The target is a DUF4136 domain-containing protein from Flavobacteriaceae.

Target sequence: MKKKFFRTVLALSISFTLSLQQACGPTKMGSTWTKETYQDRGYSKIAVIGIGKDLNARNTFEKDAVALLKEQGINAVEGILMFPPGGTEEIRTAEDYIKIIKKNNLDGVITMALINSKETDRYKPGETVYVPSYYRVGEYIVRGYQSFNTPGYYTTEKSYLIEAILYNVKGDLHKGKETMVWTGQSSLLQPASLQNASESFTKRMVNQLITDGIIAPK

Starting binder: DDLFGEDDDSEEAKKQLKMQLRLPLVLLFGPVDEEKAQRIVDRSNTPAEFHEALKEYSPELMRRRYGQ

Structure prediction before any mutation:
């Protein structure tokens, strides 16, 4: 269900007439949540943190997200600069992380993580290919065709589900405080590269944060 | 074709992930029992495994967060 009349009618809550709905377009995050009582929308400094085994992926996602947030006038910093991937043998405690957050004057933290992936084998059928050939018939050169069939084959297609979470870390970080104020998930089908995946996801994330009223362009 | 390293089962890749996982625990729960936190981290070799381990740690929070 691609597009509805923008008339719209809050069309979206209507999506629960059980019908129908292809809830998400390709350029939007597929599932979002905002804390119902969230009123505090301003952020002075947000750290953006990629979480995962591949440090190059972390670095790429963090840089792209920070660049987009800065384009919107939001003070953002790469989380790897504050929470490096551990070149030390020291184990950080909860208090160590709280001290880093306070020392850097952070009032927001965004995390991004791959939370699911799927592989699907797809059969790609073969093709008939026509190749021109030239041959002599008497004094004439004539154009003919040879045909051949390429074999069919299987390929693997991957999709990735990535989740972003915004934490409000203003004030004291004690047990029982609900810091999580926004989440968004997006799937990426067969991204062409890490860079493409990062650009697609971070653009969706920042646009959705704005659409959901979590951040405001400055 | 593993853009995020989720198929990398090396000890170095697992160690790198586990060093990162303490932060989201702190963000979700504040200071936590270090033994419980370490158990969650130890069971988590991917971010998806971490998500599932969190359900065991606080199923009530996970239900509220994901609309369960």
């Amino acid at each position: 269900m691609k597009k509805k009349f923008f008339r719209t009618v809050l069309a979206l809550s209507i999506s629960f007439t059980l019908s129908l709905q292809q809830a998400c377009g390709p350029t939007k995050m597929g599932s979002t949540w905002t804390k119902e009582t969230y009123q505090d929308r301003g952020y002075s400094k947000i750290a953006v943190i990629g979480i995962g085994k591949d440090l190059n992926a972390r670095n790429t996602f963090e840089k792209d997200a920070v660049a987009l947030l800065k384009e919107q006038g939001i003070n953002a910093v790469e989380g790897i600069l504050m929470f490096p991937p551990g070149g030390t043998e020291e184990i950080r405690t909860a208090e160590d992380y709280i001290k880093i957050i306070k020392k850097n004057n952070l009032d927001g933290v965004i995390t991004m993580a791959l939370i699911n992936s799927k592989e699907t084998d797809r059969y790609k059928p073969g093709e008939t290919v026509y190749v021109p050939s030239y041959y002599r018939v008497g004094e004439y050169i004539v154009r003919g065709y040879q045909s051949f069939n390429t074999p069919g084959y299987y390929t693997t297609e991957k999709s990735y589900l990535i989740e972003a979470i915004l934490y409000n870390v203003k004030g004291d970080l004690h047990k029982g405080k609900e810091t999580m104020v926004w989440t968004g998930q997006s799937s990426l089908l067969q991204p062409a590269s890490l860079q493409n995946a990062s650009e697609s996801f971070t653009k969706r994330m920042v646009n959705q944060l704005i659409t959901d009223g979590i951040i405001a362009p400055k | 074709d593993d853009l995020f390293g989720e198929d990398d089962d090396s000890e170095e890749a697992k160690k790198q992930l586990k060093m990162q996982l303490r932060l989201p625990l702190v963000l979700l729960f504040g200071p936590v029992d270090e033994e419980k936190a370490q158990r969650i981290v130890d069971r988590s070799n991917t971010p998806a495994e971490f998500h599932e381990a969190l359900k065991e740690y606080s199923p009530e929070l996970m239900r509220r967060r994901y609309g369960q």

All structures and effects here come from computational predictions, not measurements.

Problem 1. In the starting design, the first template, binder Pro24 rests on target Ile51, Leu27 on target Val109 and Tyr167, and Leu28 on Tyr167. What do p.Pro24Leu, p.Leu27Lys and p.Leu28Lys do together?

Solution. The predicted effect is strongly negative, and no reliable bound structure emerges. Two charges probably suit this hydrophobic patch poorly, though no replacement is tested alone.

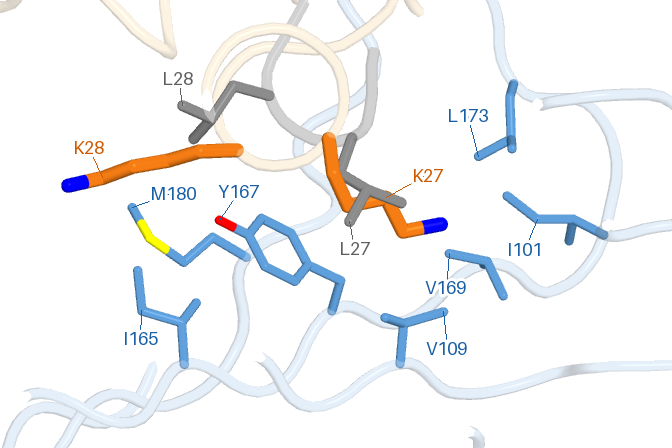
Binder p.Leu27Lys and p.Leu28Lys, overlaid on the template's pose near target Val109 and Tyr167, with old side chains gray, new ones orange and target residues blue. Each close-up shows one of several predicted models, with close polar atoms joined by dashes; the text goes by what most predictions agree on, which may be fewer bonds.

Problem 2. Binder Ala13 touches target Lys53, and Leu17 touches Gly52 and Lys53. How do p.Ala13Asp and p.Leu17Asp fare?

Solution. Predicted affinity decreases sharply, leaving the binder's placement uncertain. Despite the lysine's positive charge, this spot may need nonpolar packing.

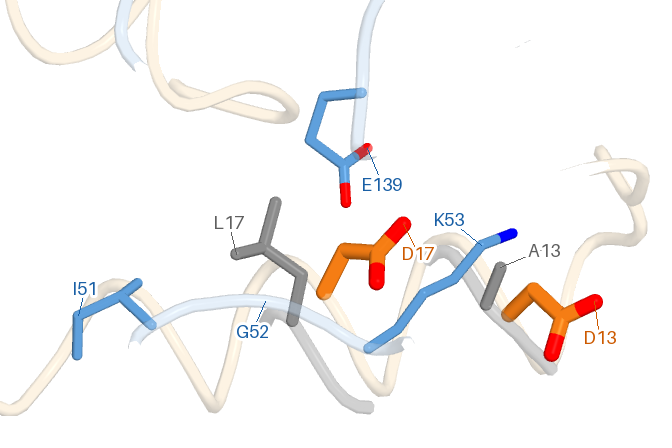
Binder p.Ala13Asp and p.Leu17Asp near target Gly52 and Lys53.

Problem 3. Binder Leu3 lies against target Tyr160 and Pro191, and Leu28 against Tyr167. What follows from p.Leu3Lys with p.Leu28Tyr?

Solution. The pair is predicted to be very damaging. Lys3 keeps only Tyr160, while Tyr28 leaves Tyr167 and grazes target Lys177 and Thr179. Either loss of hydrophobic contact could be responsible.

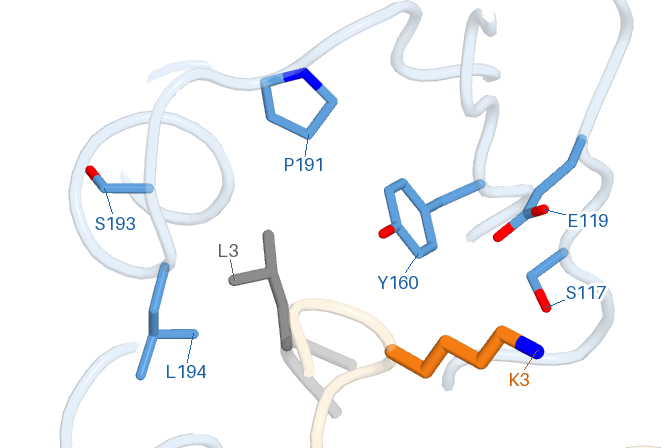
Binder p.Leu3Lys near target Tyr160 and Pro191.

Problem 4. Binder Leu27 sits on target Val109 and Tyr167, Val32 has no stable contact, and Glu34 brushes target Thr93 and Ala94. What about p.Leu27Glu, p.Val32Phe and p.Glu34Lys?

Solution. They are predicted to weaken binding greatly, and no dependable complex is modelled. A charge at 27 is again a suspect.

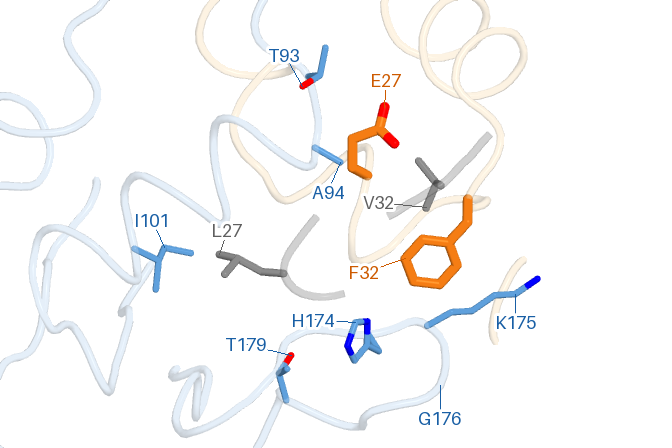
Binder p.Leu27Glu and p.Val32Phe, overlaid on the template's pose near target Ala94, Ile101 and Thr179.

Problem 5. Binder Leu17 covers target Gly52 and Lys53. What does p.Leu17Ser do alone?

Solution. It is predicted to diminish binding. Serine hardly reaches either residue, and binder Asn45 and Ala48 lose contact with target Lys53 and Ile115, respectively. Leucine's nonpolar bulk seems to support this region, consistent with round 2.

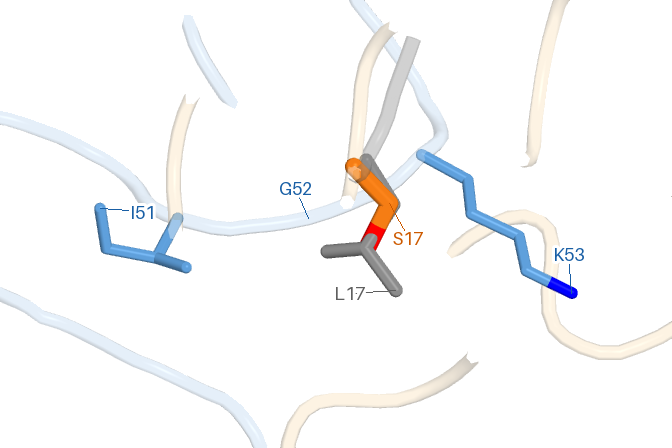
Binder p.Leu17Ser near target Ile51, Gly52 and Lys53.

Problem 6. Binder Leu3, in a loop, meets target Tyr160 and Pro191. How does p.Leu3Phe compare?

Solution. The replacement is predicted to be tolerated, without gain, so the template stays. The ring keeps both partners and adds target Ser193 and Leu194, suggesting that leucine already provides enough packing.

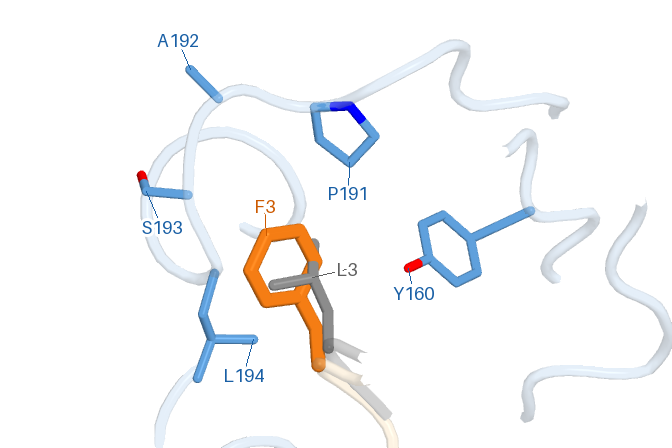
Binder p.Leu3Phe near target Tyr160, Pro191, Ser193 and Leu194.

Problem 7. Binder Ser58 lies in a loop without lasting target contact. What is the effect of p.Ser58Asp?

Solution. It is predicted to boost binding, and this variant becomes the template. Asp58 has no steady partner either, so the contacts here do not explain the gain.

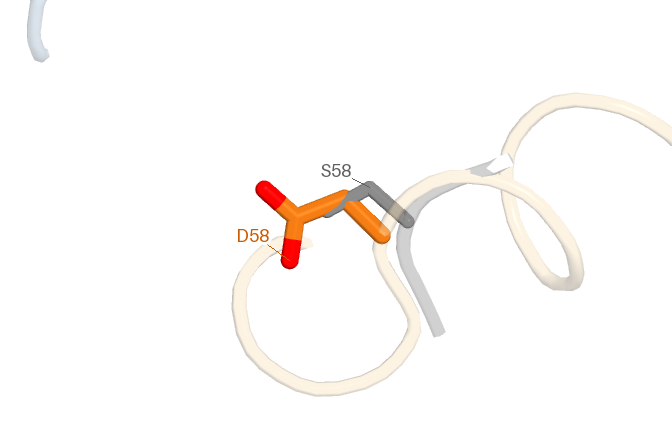
Binder p.Ser58Asp, with no target residue close enough to draw.

Problem 8. In the binder's first helix, Pro24 touches target Ile51, and Leu28 now touches target Tyr167 and Met180. What comes of p.Pro24Ser and p.Leu28Met?

Solution. Predicted affinity increases, and both enter the template. Ser24 only skims Ile51 and Tyr167, Met28 keeps Tyr167, and binder Gln16 gains hydrogen bonds to target Arg58 and the Gly52 backbone. Removing proline may relax the helix, or flexible methionine may fit better; their contributions cannot be separated.

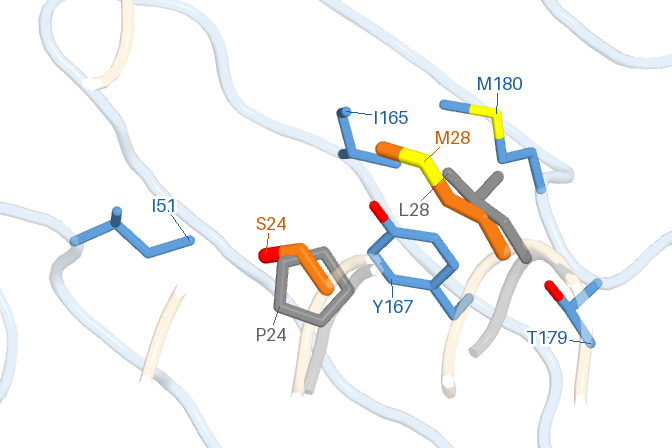
Binder p.Pro24Ser and p.Leu28Met near target Ile51, Tyr167 and Met180.

Problem 9. Binder Asp8 makes a backbone hydrogen bond with target Lys53. Binder Gln20 touches target Ile51 and bonds to the Gly50 and Gly52 backbones, while Arg65 rests on target Trp33 and Met180. What do p.Asp8Ser, p.Gln20Leu and p.Arg65Tyr do?

Solution. The predicted effect is neutral, and none is kept. Ser8 and Tyr65 preserve the old contacts. Leu20 exchanges hydrogen bonds for packing on target Ile51 and Arg58, possibly an even trade.

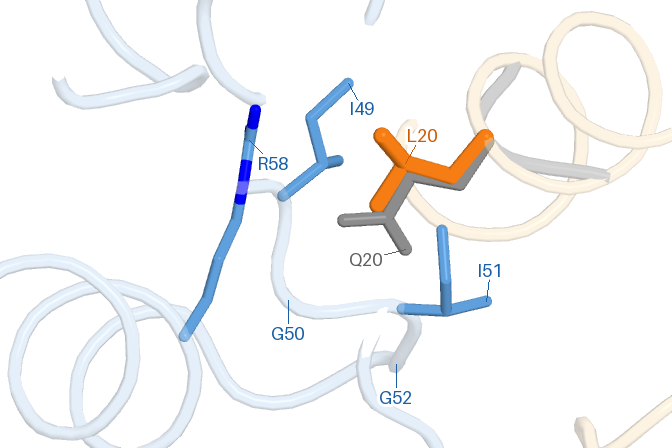
Binder p.Gln20Leu near target Gly50, Ile51, Gly52 and Arg58.

Problem 10. Binder Asp8 has its backbone bond with target Lys53, and Leu61, in the fourth helix, touches target Met180. How do p.Asp8Asn and p.Leu61Phe perform?

Solution. Predicted affinity is about unchanged, as is the template. Both contacts survive, probably because a backbone bond needs no particular side chain and phenylalanine remains hydrophobic.

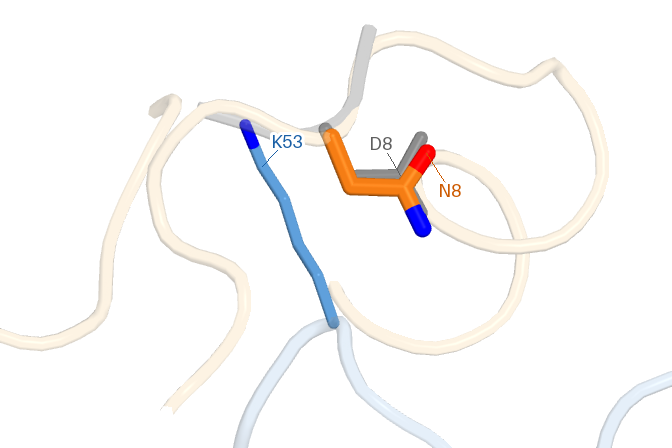
Binder p.Asp8Asn beside target Lys53.

Problem 11. Binder Pro31, in a loop, contacts target Ile98, His174 and Lys175. What happens with p.Pro31Asp?

Solution. It is predicted to be tolerated but is not adopted. Asp31 keeps only His174, adding a backbone-to-backbone hydrogen bond that may offset the lost packing.

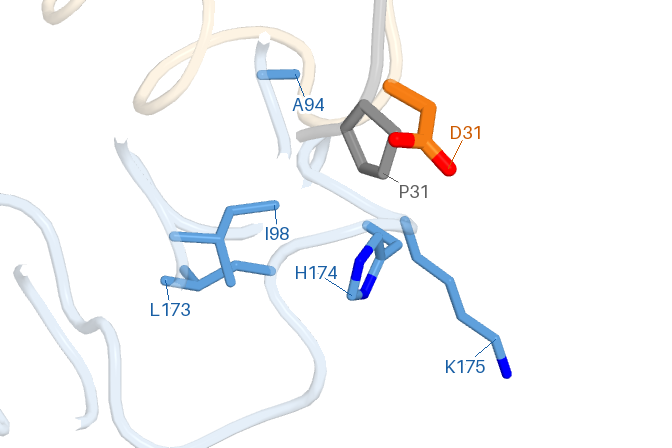
Binder p.Pro31Asp near target Ile98, His174 and Lys175.

Problem 12. Binder Gln20 contacts target Gly50, Ile51 and Gly52, Leu61 touches target Met180, and Arg64 forms a salt bridge with target Glu178. What results from p.Gln20Leu, p.Leu61Phe and p.Arg64Glu?

Solution. The combination is predicted to strengthen binding and becomes the template. Leu20 packs against target Ile51 and Arg58, Phe61 reaches target Lys177 as well as Met180, and Glu64 gives up the bridge, just brushing target Trp33. The first two appeared in neutral rounds, so Glu64 or the combination may matter, but neither explanation is isolated.

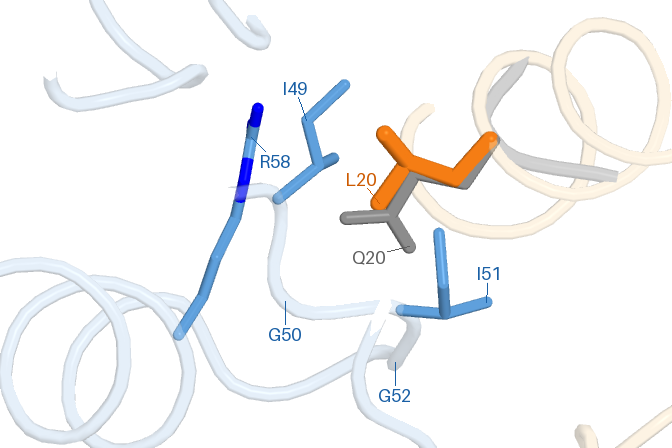
Binder p.Gln20Leu near target Ile51 and Arg58.

Problem 13. Binder Ala13 touches target Lys53, and Met19 lies on target Phe83 and Tyr97. Binder Arg65 contacts target Trp33 and Met180 and hydrogen-bonds to the Lys177 backbone. How do p.Ala13Ile, p.Met19Leu and p.Arg65Glu fare?

Solution. Their predicted effect is negative. Ile13 and Leu19 keep their partners, but Glu65 loses the bond and most packing, and binder Gln16 loses two hydrogen bonds. Since tyrosine was tolerated at 65, lost bulk or added negative charge is a plausible cause.

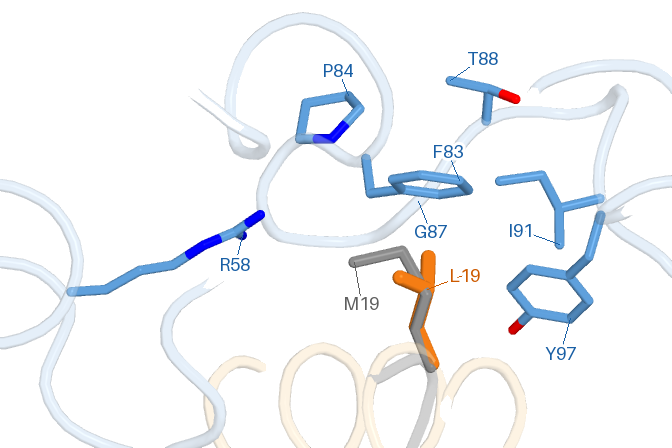
Binder p.Met19Leu near target Phe83, Gly87 and Tyr97.

Problem 14. Binder Asp8 bonds through backbone to target Lys53, while Ser24 lightly touches target Ile51 and Tyr167. What do p.Asp8Asn and p.Ser24Ala change?

Solution. The predicted effect is negligible, and the template stands. Contacts are the same, suggesting that the hydroxyl at 24 is dispensable.

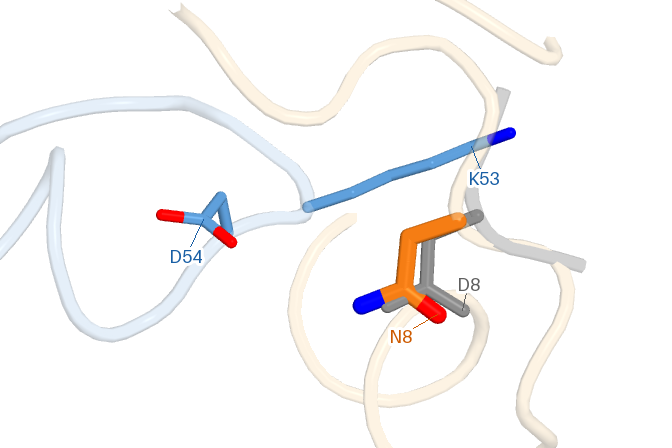
Binder p.Asp8Asn near target Lys53 and Asp54.

Problem 15. Binder Leu23 nestles against target Ile49, Phe83 and Tyr97, and Leu27 against Val109 and Tyr167. What is expected of p.Leu23Ala with p.Leu27Glu?

Solution. Predicted affinity decreases steeply. Ala23 retains only Tyr97, which binder Met19 and Arg22 no longer touch. Glu27 keeps its partners and hydrogen-bonds to Tyr97, but this probably cannot repay a buried charge and an emptied hydrophobic space.

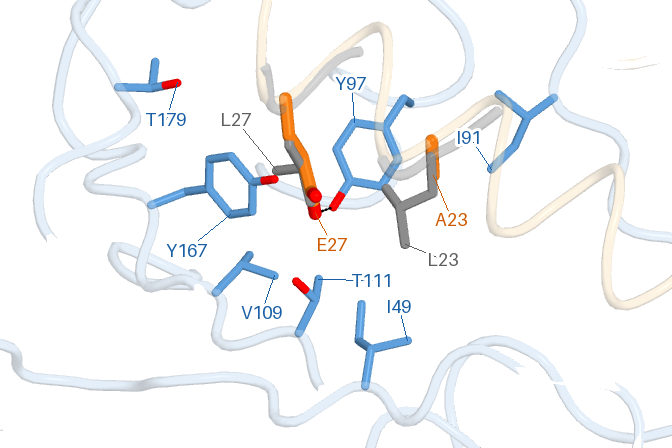
Binder p.Leu23Ala and p.Leu27Glu near target Ile49, Tyr97, Val109 and Tyr167.

Problem 16. Binder Met19 packs against target Phe83 and Tyr97, Leu20 against Ile51 and Arg58, and Phe61 against Lys177 and Met180. What do p.Met19Val, p.Leu20Ala and p.Phe61Leu bring?

Solution. They are predicted to weaken binding. Val19 keeps just a backbone bond with Tyr97, Ala20 loses Arg58, and Leu61 loses Lys177. All three side chains shrink, so reduced packing is the likely cause.

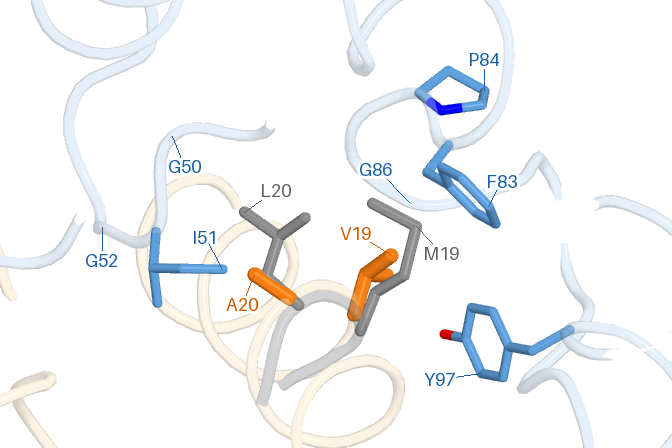
Binder p.Met19Val and p.Leu20Ala near target Ile51, Phe83 and Tyr97.

Problem 17. Binder Gly5 grazes target Lys53 and Asp54, and Met19 rests on target Phe83 and Tyr97. What is the effect of p.Gly5Arg and p.Met19Phe?

Solution. They are predicted to be tolerated without benefit, and neither is kept. Arg5 forms a salt bridge with Asp54, and Phe19 adds target Gly86, Gly87 and Ile91. The contacts do not explain why no gain follows.

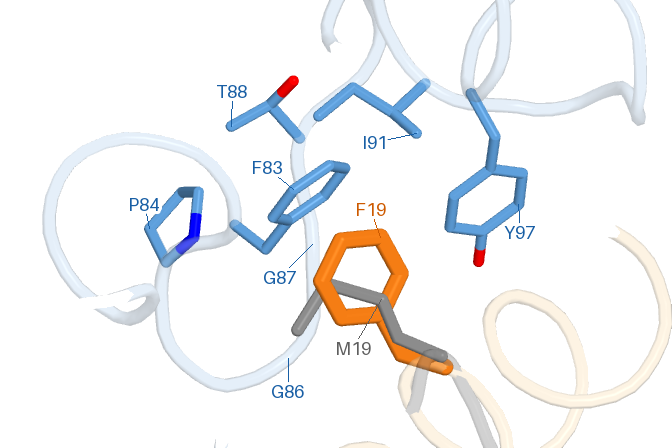
Binder p.Met19Phe near target Phe83, Gly86, Gly87, Ile91 and Tyr97.

The best design comes from round 12 and is predicted to bind far better than the start, with a confidently modelled interface. It carries p.Gln20Leu, p.Pro24Ser, p.Leu28Met, p.Ser58Asp, p.Leu61Phe and p.Arg64Glu.

Final binder: DDLFGEDDDSEEAKKQLKMLLRLSLVLMFGPVDEEKAQRIVDRSNTPAEFHEALKEYDPEFMRERYGQ

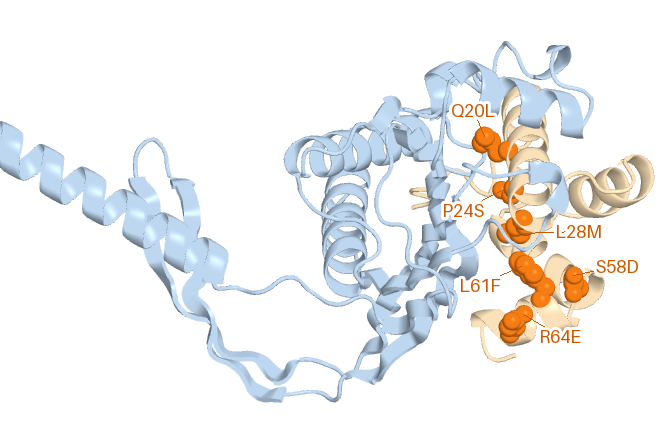
The whole final complex, with the target pale blue, the binder pale orange and side chains that differ from the start as orange spheres.

The predictions favor a hydrophobic face on the binder's first helix: Leu17 on target Gly52 and Lys53, Met19 or Phe19 on Phe83 and Tyr97, Leu20 on Ile51, Leu23 on Ile49 and Phe83, Leu27 on Val109 and Tyr167, and Met28 on Tyr167 and Met180. Serine or alanine suits binder position 24. Outside that helix, they favor leucine or phenylalanine at 3 against target Tyr160, and large side chains at 61 and 65 against target Met180. Binder Asp58 helps and, in the final model, forms a salt bridge with target Lys177, while positions 8 and 31 allow some variation.

The predictions argue against charges at binder positions 3, 13, 17, 27 and 28, glutamate at 65, and smaller side chains at 17, 19, 20 and 23. Among these warnings, only the one against shrinking Leu17 rests on a replacement tested alone.